Target, a TubC N-terminal docking domain-containing protein from Methylovulum: MGALSKIQTAGFTINLIGDSFEVTPASALTDGQRVFLKSHKAEIIAELRAEQATNDADTFDDRHHCHECRNLINGRCITQRFRPVDDIPRRCADYVGRVRS

Starting binder, a nanobody (VHH) of 119 residues: QVQLVESGGGLVQAGGSLRLSCAASGYIDSDYAMGWYRQAPGKERELVAGIPLSVDSPYYADSVKGRFTISRDNAKNTVYLQMNSLKPEDTAVYYCAAEDLFRPNGLYWGQGTQVTVSS

In silico complex, binder last:
Amino acid sequence: MGALSKIQTAGFTINLIGDSFEVTPASALTDGQRVFLKSHKAEIIAELRAEQATNDADTFDDRHHCHECRNLINGRCITQRFRPVDDIPRRCADYVGRVRS
Amino acid sequence: QVQLVESGGGLVQAGGSLRLSCAASGYIDSDYAMGWYRQAPGKERELVAGIPLSVDSPYYADSVKGRFTISRDNAKNTVYLQMNSLKPEDTAVYYCAAEDLFRPNGLYWGQGTQVTVSS
């Protein structure tokens, strides 16, 4: 369990601010927790940057598979007028998801 | 379950020294900090000194910096408070504390030891 996970488990939110971080609520930190944060500053910043990069990749991936789209009829996309021959995710402005059942 | 036993309190003249000890029994790991608080009659309990068990970085109240030193013996789960240049203002009940820095309900207190500094 890394340093970032430990202090988050204690109920704090930690956000990157430039080359450092901000802890919320700062008024709830004990002196032992403050010393822990100061001593592990570089580790926490590295973990926050790694976490942000992972979240940005997940959030930024707004692609969809054509086989999941209602506009794919008989192997042909009726709005984009092509036959998707692969199963790769694409960004498509006309995507309409199939109903979950 | 953690139990804390303080020792070393007593009566001392101003300018004197005392050494407090606190032995912990039960499970304590590197996620804890151990330390000392004190409470004088009619005042709130206040931090005196502490040390996280994962980091050799003690911390002190401003009123005791340069006079008090906290140390630890991890093999015995024991912390010591060396109190030098004692003043009447240091008179209080001194409580050992062990705090789980990350989990709730992990705060433990000793029963306290009286320190009295006479003029």

The site comprises target residues K6, I7, A10, D31, G32, Q33, V35, F36, K38, S39 and H40, all in helices, and T30 in a loop. Numbering is sequential along each chain and follows no antibody scheme. All structures and binding effects described here are computed, not measured.

At the start, binder D31 in CDR1 forms a salt bridge with target K6, and framework L47 rests on target D31. In CDR2, P52, V55 and Y59 cover target D31, G32, V35 and S39. In CDR3, E99, L101 and F102 meet target K6, I7, A10, T30, G32, Q33 and F36. Each step mutates the working design, the best binder so far, and is compared with it.

## Step 1: S57T

S57T raises predicted binding. The CDR2 serine only grazes target V35 and S39, whereas threonine packs against V35, probably because its extra methyl group suits that nonpolar side chain. Binder D31 also settles against target K6. T57 enters the working design.

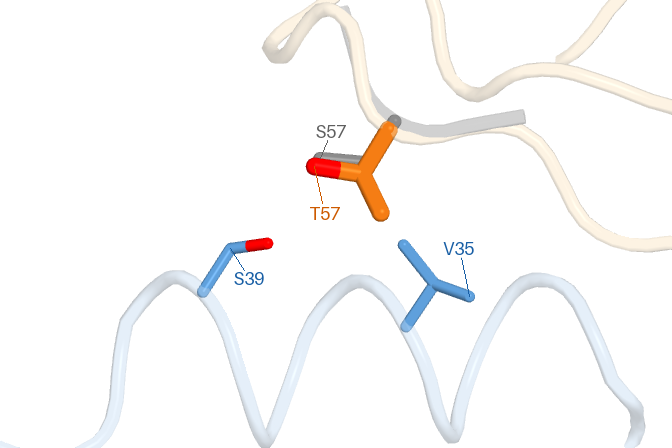
S57T beside target V35 and S39, with the old side chain in gray, the new one in orange and target residues in blue. The close-ups each come from a single predicted structure, whose polar contacts are dashed; the text follows the consensus of the predictions, so the two can differ.

## Step 2: F102L

With F102L, the binder is expected to bind far less tightly. The CDR3 phenylalanine lies against target K6, I7, A10 and F36, and the leucine variant has no reliable modelled pose. Leucine is also hydrophobic, so this patch may need the breadth and flatness of a ring. F102 stays.

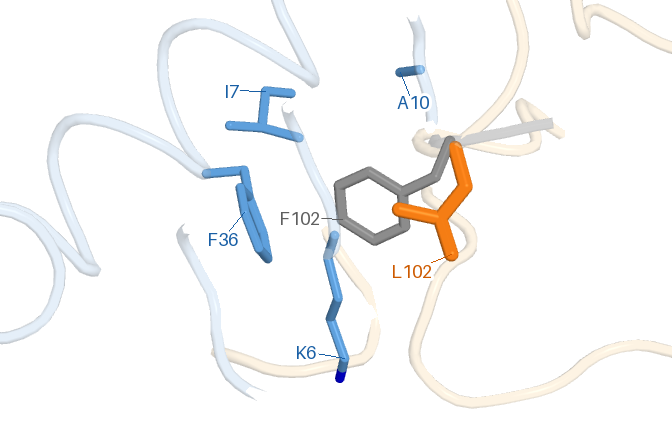
F102L with target K6, I7, A10 and F36.

## Step 3: D31V and T57L

Our calculations indicate that D31V with T57L strongly disfavors complex formation. The variant cannot be placed with confidence. Valine at binder position 31 cannot form the salt bridge to target K6, and leucine may be too bulky where T57 meets target V35. Either could be responsible, and neither is kept.

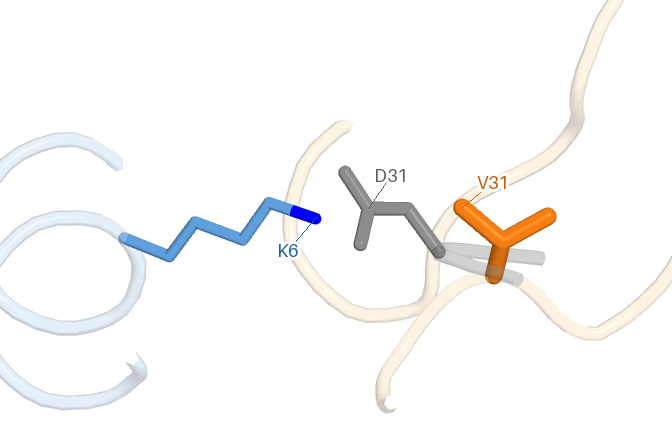
Binder mutation D31V with target K6.

## Step 4: F102Y

For F102Y, predicted binding falls sharply. No dependable pose emerges, although the ring that meets target K6, I7, A10 and F36 is retained. The added hydroxyl may lack room or a polar partner in this largely nonpolar patch. The working design is unchanged.

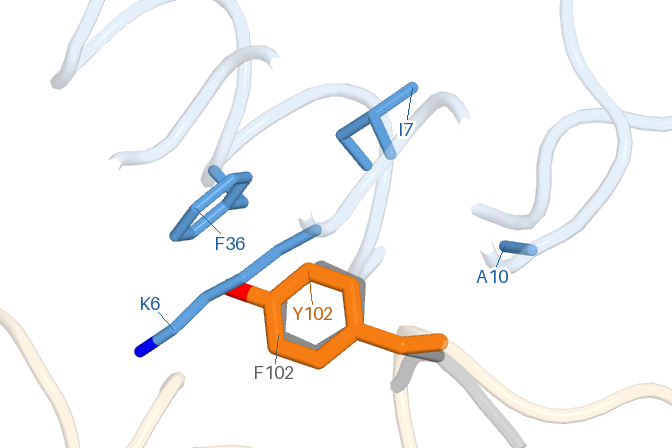
F102Y with target K6, I7, A10 and F36.

## Step 5: L101F

With L101F, much weaker binding is expected. In CDR3, L101 lies on target G32 and makes a backbone hydrogen bond to target Q33, while the variant's placement is uncertain. Glycine lets a partner come close to the helix, and a larger, rigid ring may not fit that close approach. L101 is retained.

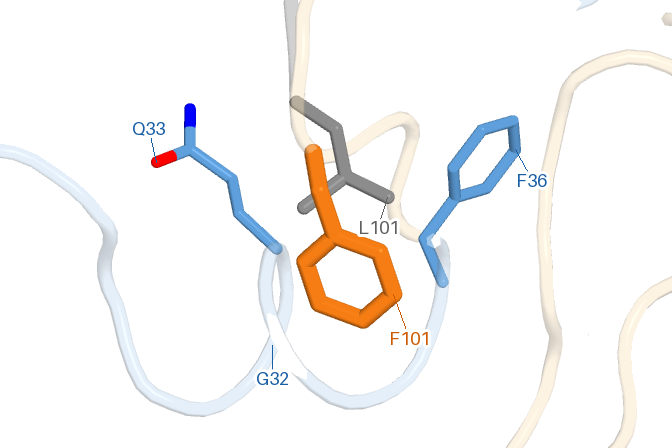
L101F with target G32, Q33 and F36.

## Step 6: A33F and D100E

Our calculations indicate that A33F with D100E favors complex formation. Binder A33 in CDR1 has no lasting contact, but phenylalanine reaches target G32 and V35, plausibly covering the flat surface beside the glycine. Position 100 in CDR3 makes no steady contact with either side chain.

Binder framework Y37 now packs on and hydrogen bonds to target D31, and binder P52 gains target F36. The binder loses packing of D31 on target K6, T57 on target V35 and Y59 on target D31. The contacts point to F33, though this step does not isolate it. Both mutations are carried forward.

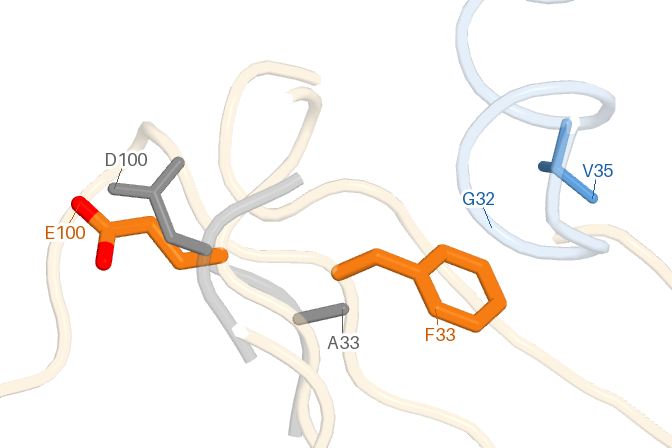
A33F and D100E with target G32 and V35.

## Step 7: F33M, Y59F and E99S

For F33M, Y59F and E99S together, predicted binding drops steeply. There is no trustworthy pose. Methionine removes the ring over target G32 and V35, phenylalanine removes the hydroxyl from binder Y59 beside target V35, and serine may be too short to reach target T30 as E99 does. These effects cannot be separated, and all are discarded.

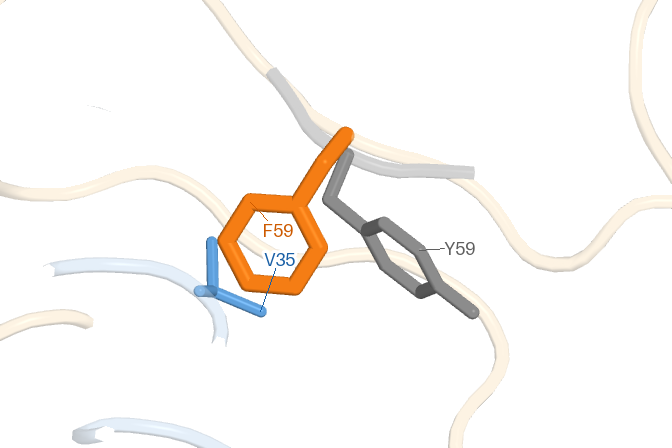
Y59F with target V35, the variant laid onto the earlier design's pose.

## Step 8: F33A, E100D and N105G

With F33A, E100D and N105G, the binder is expected to bind less tightly. This reverses step 6 and adds a CDR3 glycine, with no steady contact at position 100 or 105. Alanine gives up target G32 and V35, while binder Y37 leaves target D31 and binder P52 leaves target F36. Renewed packing by binder T57 and Y59 apparently does not compensate. The working design stands.

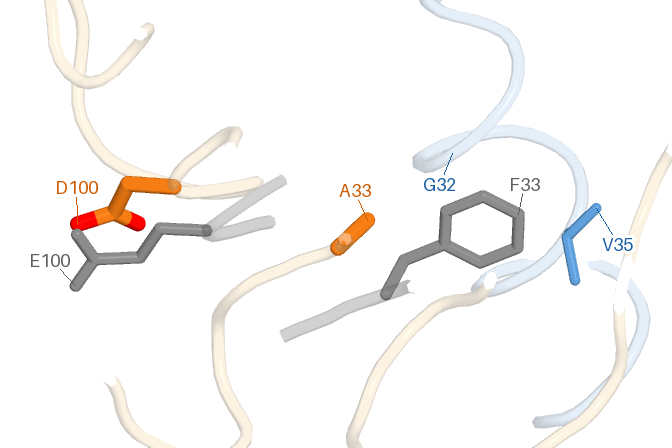
F33A and E100D with target G32 and V35.

## Step 9: M34L, S54D and N105G

Our calculations indicate that M34L, S54D and N105G together favor the complex. Position 54 in CDR2 hydrogen bonds to target H40 as either serine or aspartate. Positions 34 in CDR1 and 105 in CDR3 have no steady target contact before or after, so the contacts do not explain the gain. All three mutations join the working design.

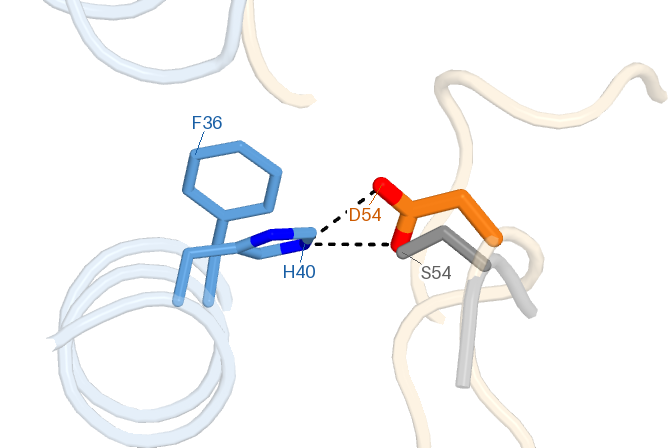
S54D with target F36 and H40.

## Step 10: D54N and E99D

For D54N with E99D, predicted binding is much lower. N54 keeps the hydrogen bond to target H40. D99 keeps the one to target T30 but no longer packs against it, and binder P52 loses target F36. The shorter acid may fit less well, although the loss of charge at position 54 cannot be excluded as a cause. Neither is adopted.

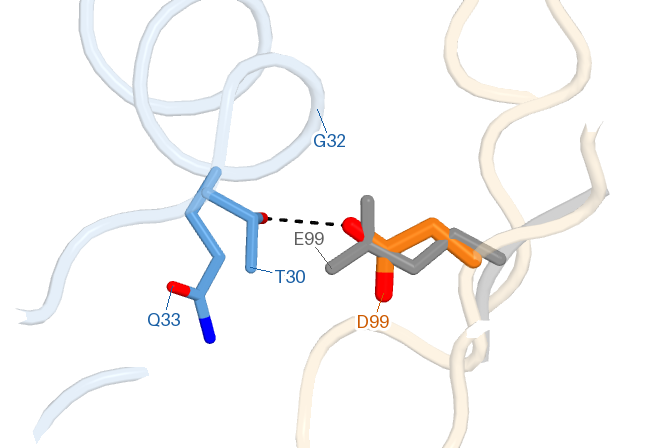
E99D with target T30, G32 and Q33.

## Step 11: D54S

With D54S, the binder is expected to bind about as tightly. Serine preserves the hydrogen bond to target H40, so a negative charge seems unnecessary here. This suggests that the gain in step 9 comes from M34L, N105G or both, perhaps through the binder's own conformation. D54 remains.

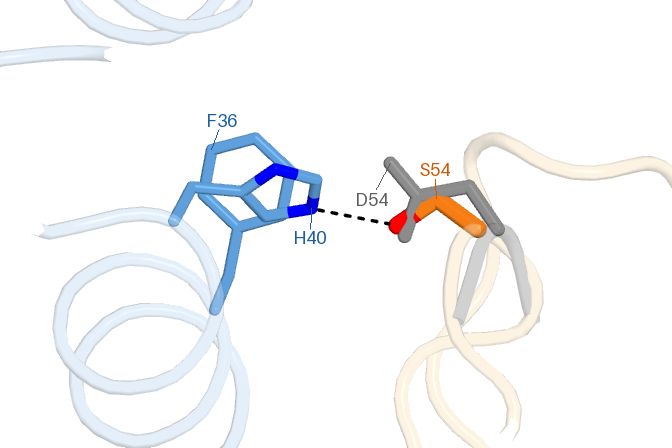
D54S with target F36 and H40.

## Step 12: D54M

Our calculations indicate that D54M disfavors complex formation. Methionine trades the hydrogen bond to target H40 for packing on target K6 and F36, and binder V55 loses target S39. Taken with the serine result, this suggests that a small polar partner for H40 is worth more than extra nonpolar contact. M54 is not kept.

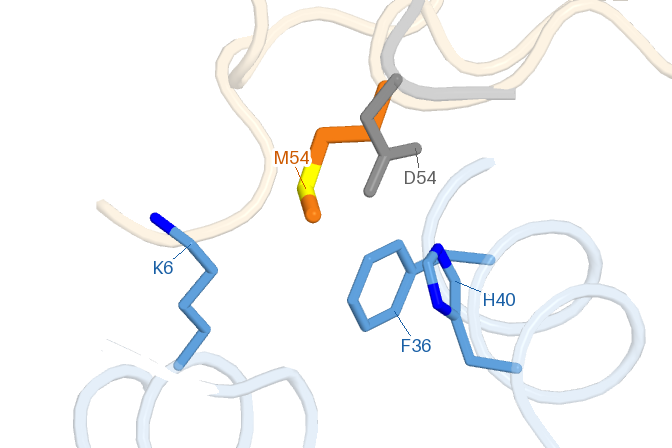
D54M with target K6, F36 and H40.

## Step 13: D31G, T57N and F102L

For D31G, T57N and F102L together, predicted binding falls a long way. Binder G31 loses the salt bridge to target K6, and L102 touches only K6, leaving target I7, A10 and F36. N57 packs on and hydrogen bonds to target S39, which binder V55 releases.

Binder D54 takes up a salt bridge with target K6, and binder E99 bonds to the backbone of target G32. These polar gains apparently cannot replace what is lost. F102L is damaging alone and probably contributes. The working design is unchanged.

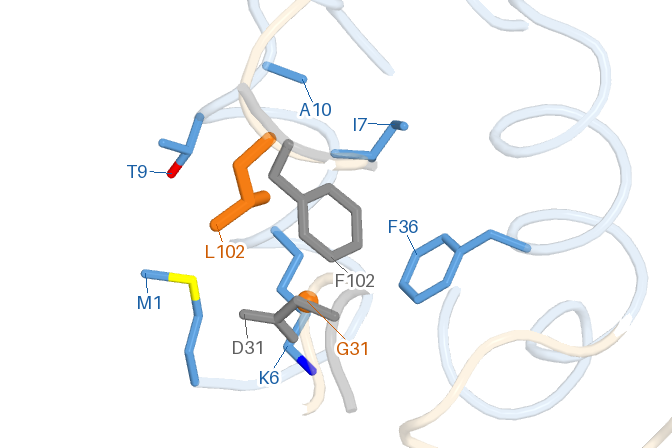
F102L and D31G with target residues including K6, I7, A10 and F36.

## Step 14: F33L and V55D

With F33L and V55D, far weaker binding is expected. L33 still meets target G32 and V35, but binder Y37 loses target D31 and binder P52 loses target V35. D55 only brushes target S39 and H40, where valine packs on S39. Binder F102 gains target F12 and Q33, which suggests a shifted pose. Either mutation could cause this, and both are dropped.

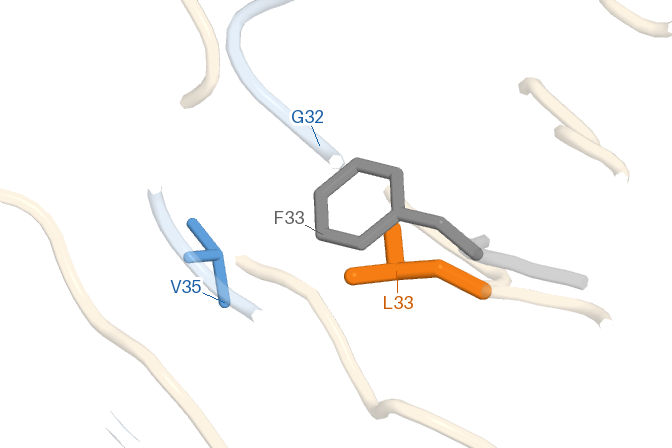
F33L with target G32 and V35.

## Step 15: F33A and D54S

Our calculations indicate that F33A with D54S strongly disfavors the complex. As in step 8, A33 loses target G32 and V35, binder Y37 and P52 lose target D31 and F36 respectively, and binder T57 and Y59 regain packing. S54 now only skims target F36 and H40. Since D54S alone is neutral, the loss points to F33A, and the ring probably helps seat its neighbors. F33 and D54 stay.

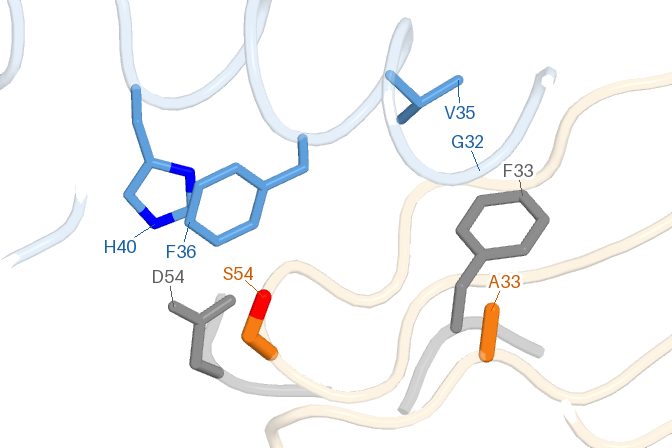
D54S and F33A with target G32, V35, F36 and H40.

## Step 16: F33W, Y59H and F102V

For F33W, Y59H and F102V together, predicted binding is greatly reduced. W33 lies on target D31 and G32 and leaves V35. H59 keeps target V35 and adds packing and a hydrogen bond to target K38. V102 meets target K6 and T9 but loses I7, A10 and F36.

Binder P52 and T57 replace V55 at target S39, and binder D54 pairs with target K6. Uncovering the nonpolar patch at position 102 is a plausible cause, though not an isolated one. None is carried forward.

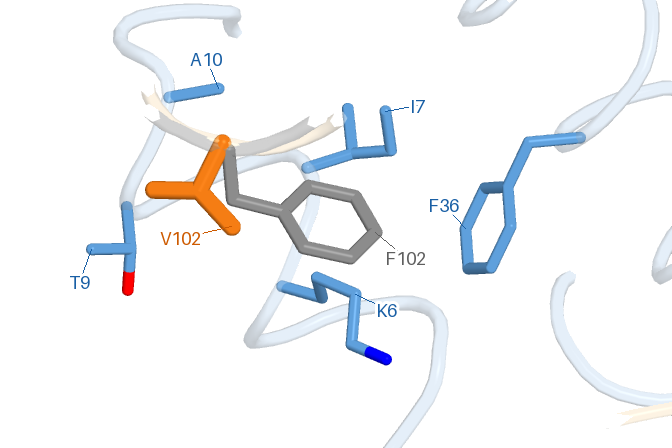
F102V with target K6, I7, T9, A10 and F36.

## Step 17: F33P and F102Y

With F33P and F102Y, the binder is expected to bind much less tightly. No credible pose is found. Proline removes the aromatic ring from target G32 and V35 and constrains the binder's backbone. F102Y already causes a large predicted loss alone, so the proline's share is unknown. Both phenylalanines are retained.

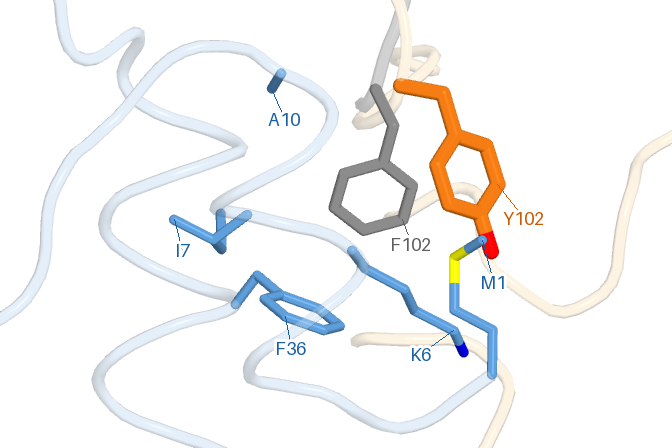
F102Y with target residues including K6, I7, A10 and F36.

## Step 18: E99P

Our calculations indicate that E99P strongly disfavors complex formation. The variant has no well-defined placement. Proline cannot make the glutamate's side-chain hydrogen bond to target T30, and it may also distort the CDR3 loop that presents L101 and F102. E99 stays.

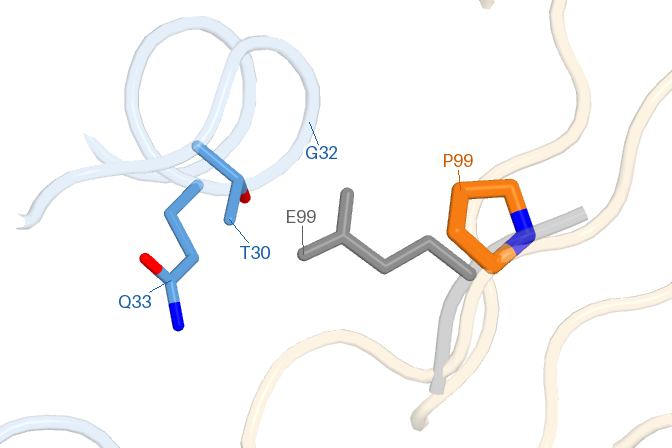
E99P with target T30, G32 and Q33.

## Final design

The best design overall is that of step 9, carrying A33F, M34L, S54D, S57T, D100E and N105G. Its predicted binding is far better than that of the starting binder, and its modelled interface is moderately confident.

Final sequence: QVQLVESGGGLVQAGGSLRLSCAASGYIDSDYFLGWYRQAPGKERELVAGIPLDVDTPYYADSVKGRFTISRDNAKNTVYLQMNSLKPEDTAVYYCAAEELFRPGGLYWGQGTQVTVSS

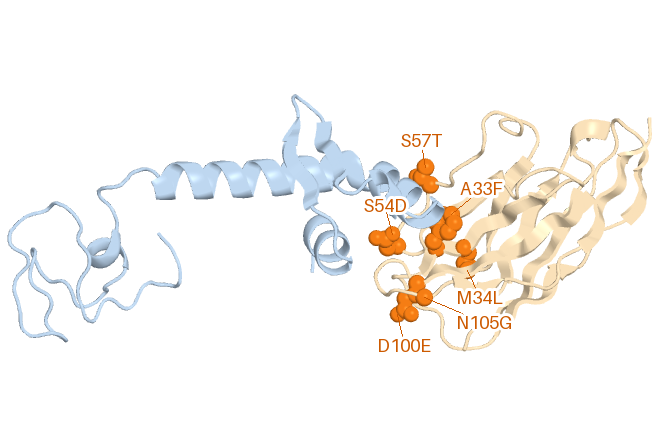
The whole final complex, with the target in pale blue, the binder in pale orange and side chains that differ from the start as orange spheres.

## What the target wants

The predictions favor phenylalanine at binder position 102, against target K6, I7, A10 and F36, and at position 33, over target G32 and V35. The latter is accompanied by a hydrogen bond from binder Y37 to target D31. They also favor leucine at 101, close to target G32, Q33 and F36, glutamate at 99 to bond to and pack on target T30, and a small polar residue at 54, aspartate or serine, for target H40.

Binder D31 pairs with target K6, while binder V55 and Y59 cover target S39 and V35. These are reasonable to preserve, although each is changed only in combination. T57, L34, E100 and G105 come from favorable steps but make no steady contact in the final model.

The predictions argue against leucine or tyrosine at 102, phenylalanine at 101, proline at 99, methionine at 54 and alanine at 33. New polar contacts elsewhere do not make up for the predicted loss in variants that give up the ring at 102.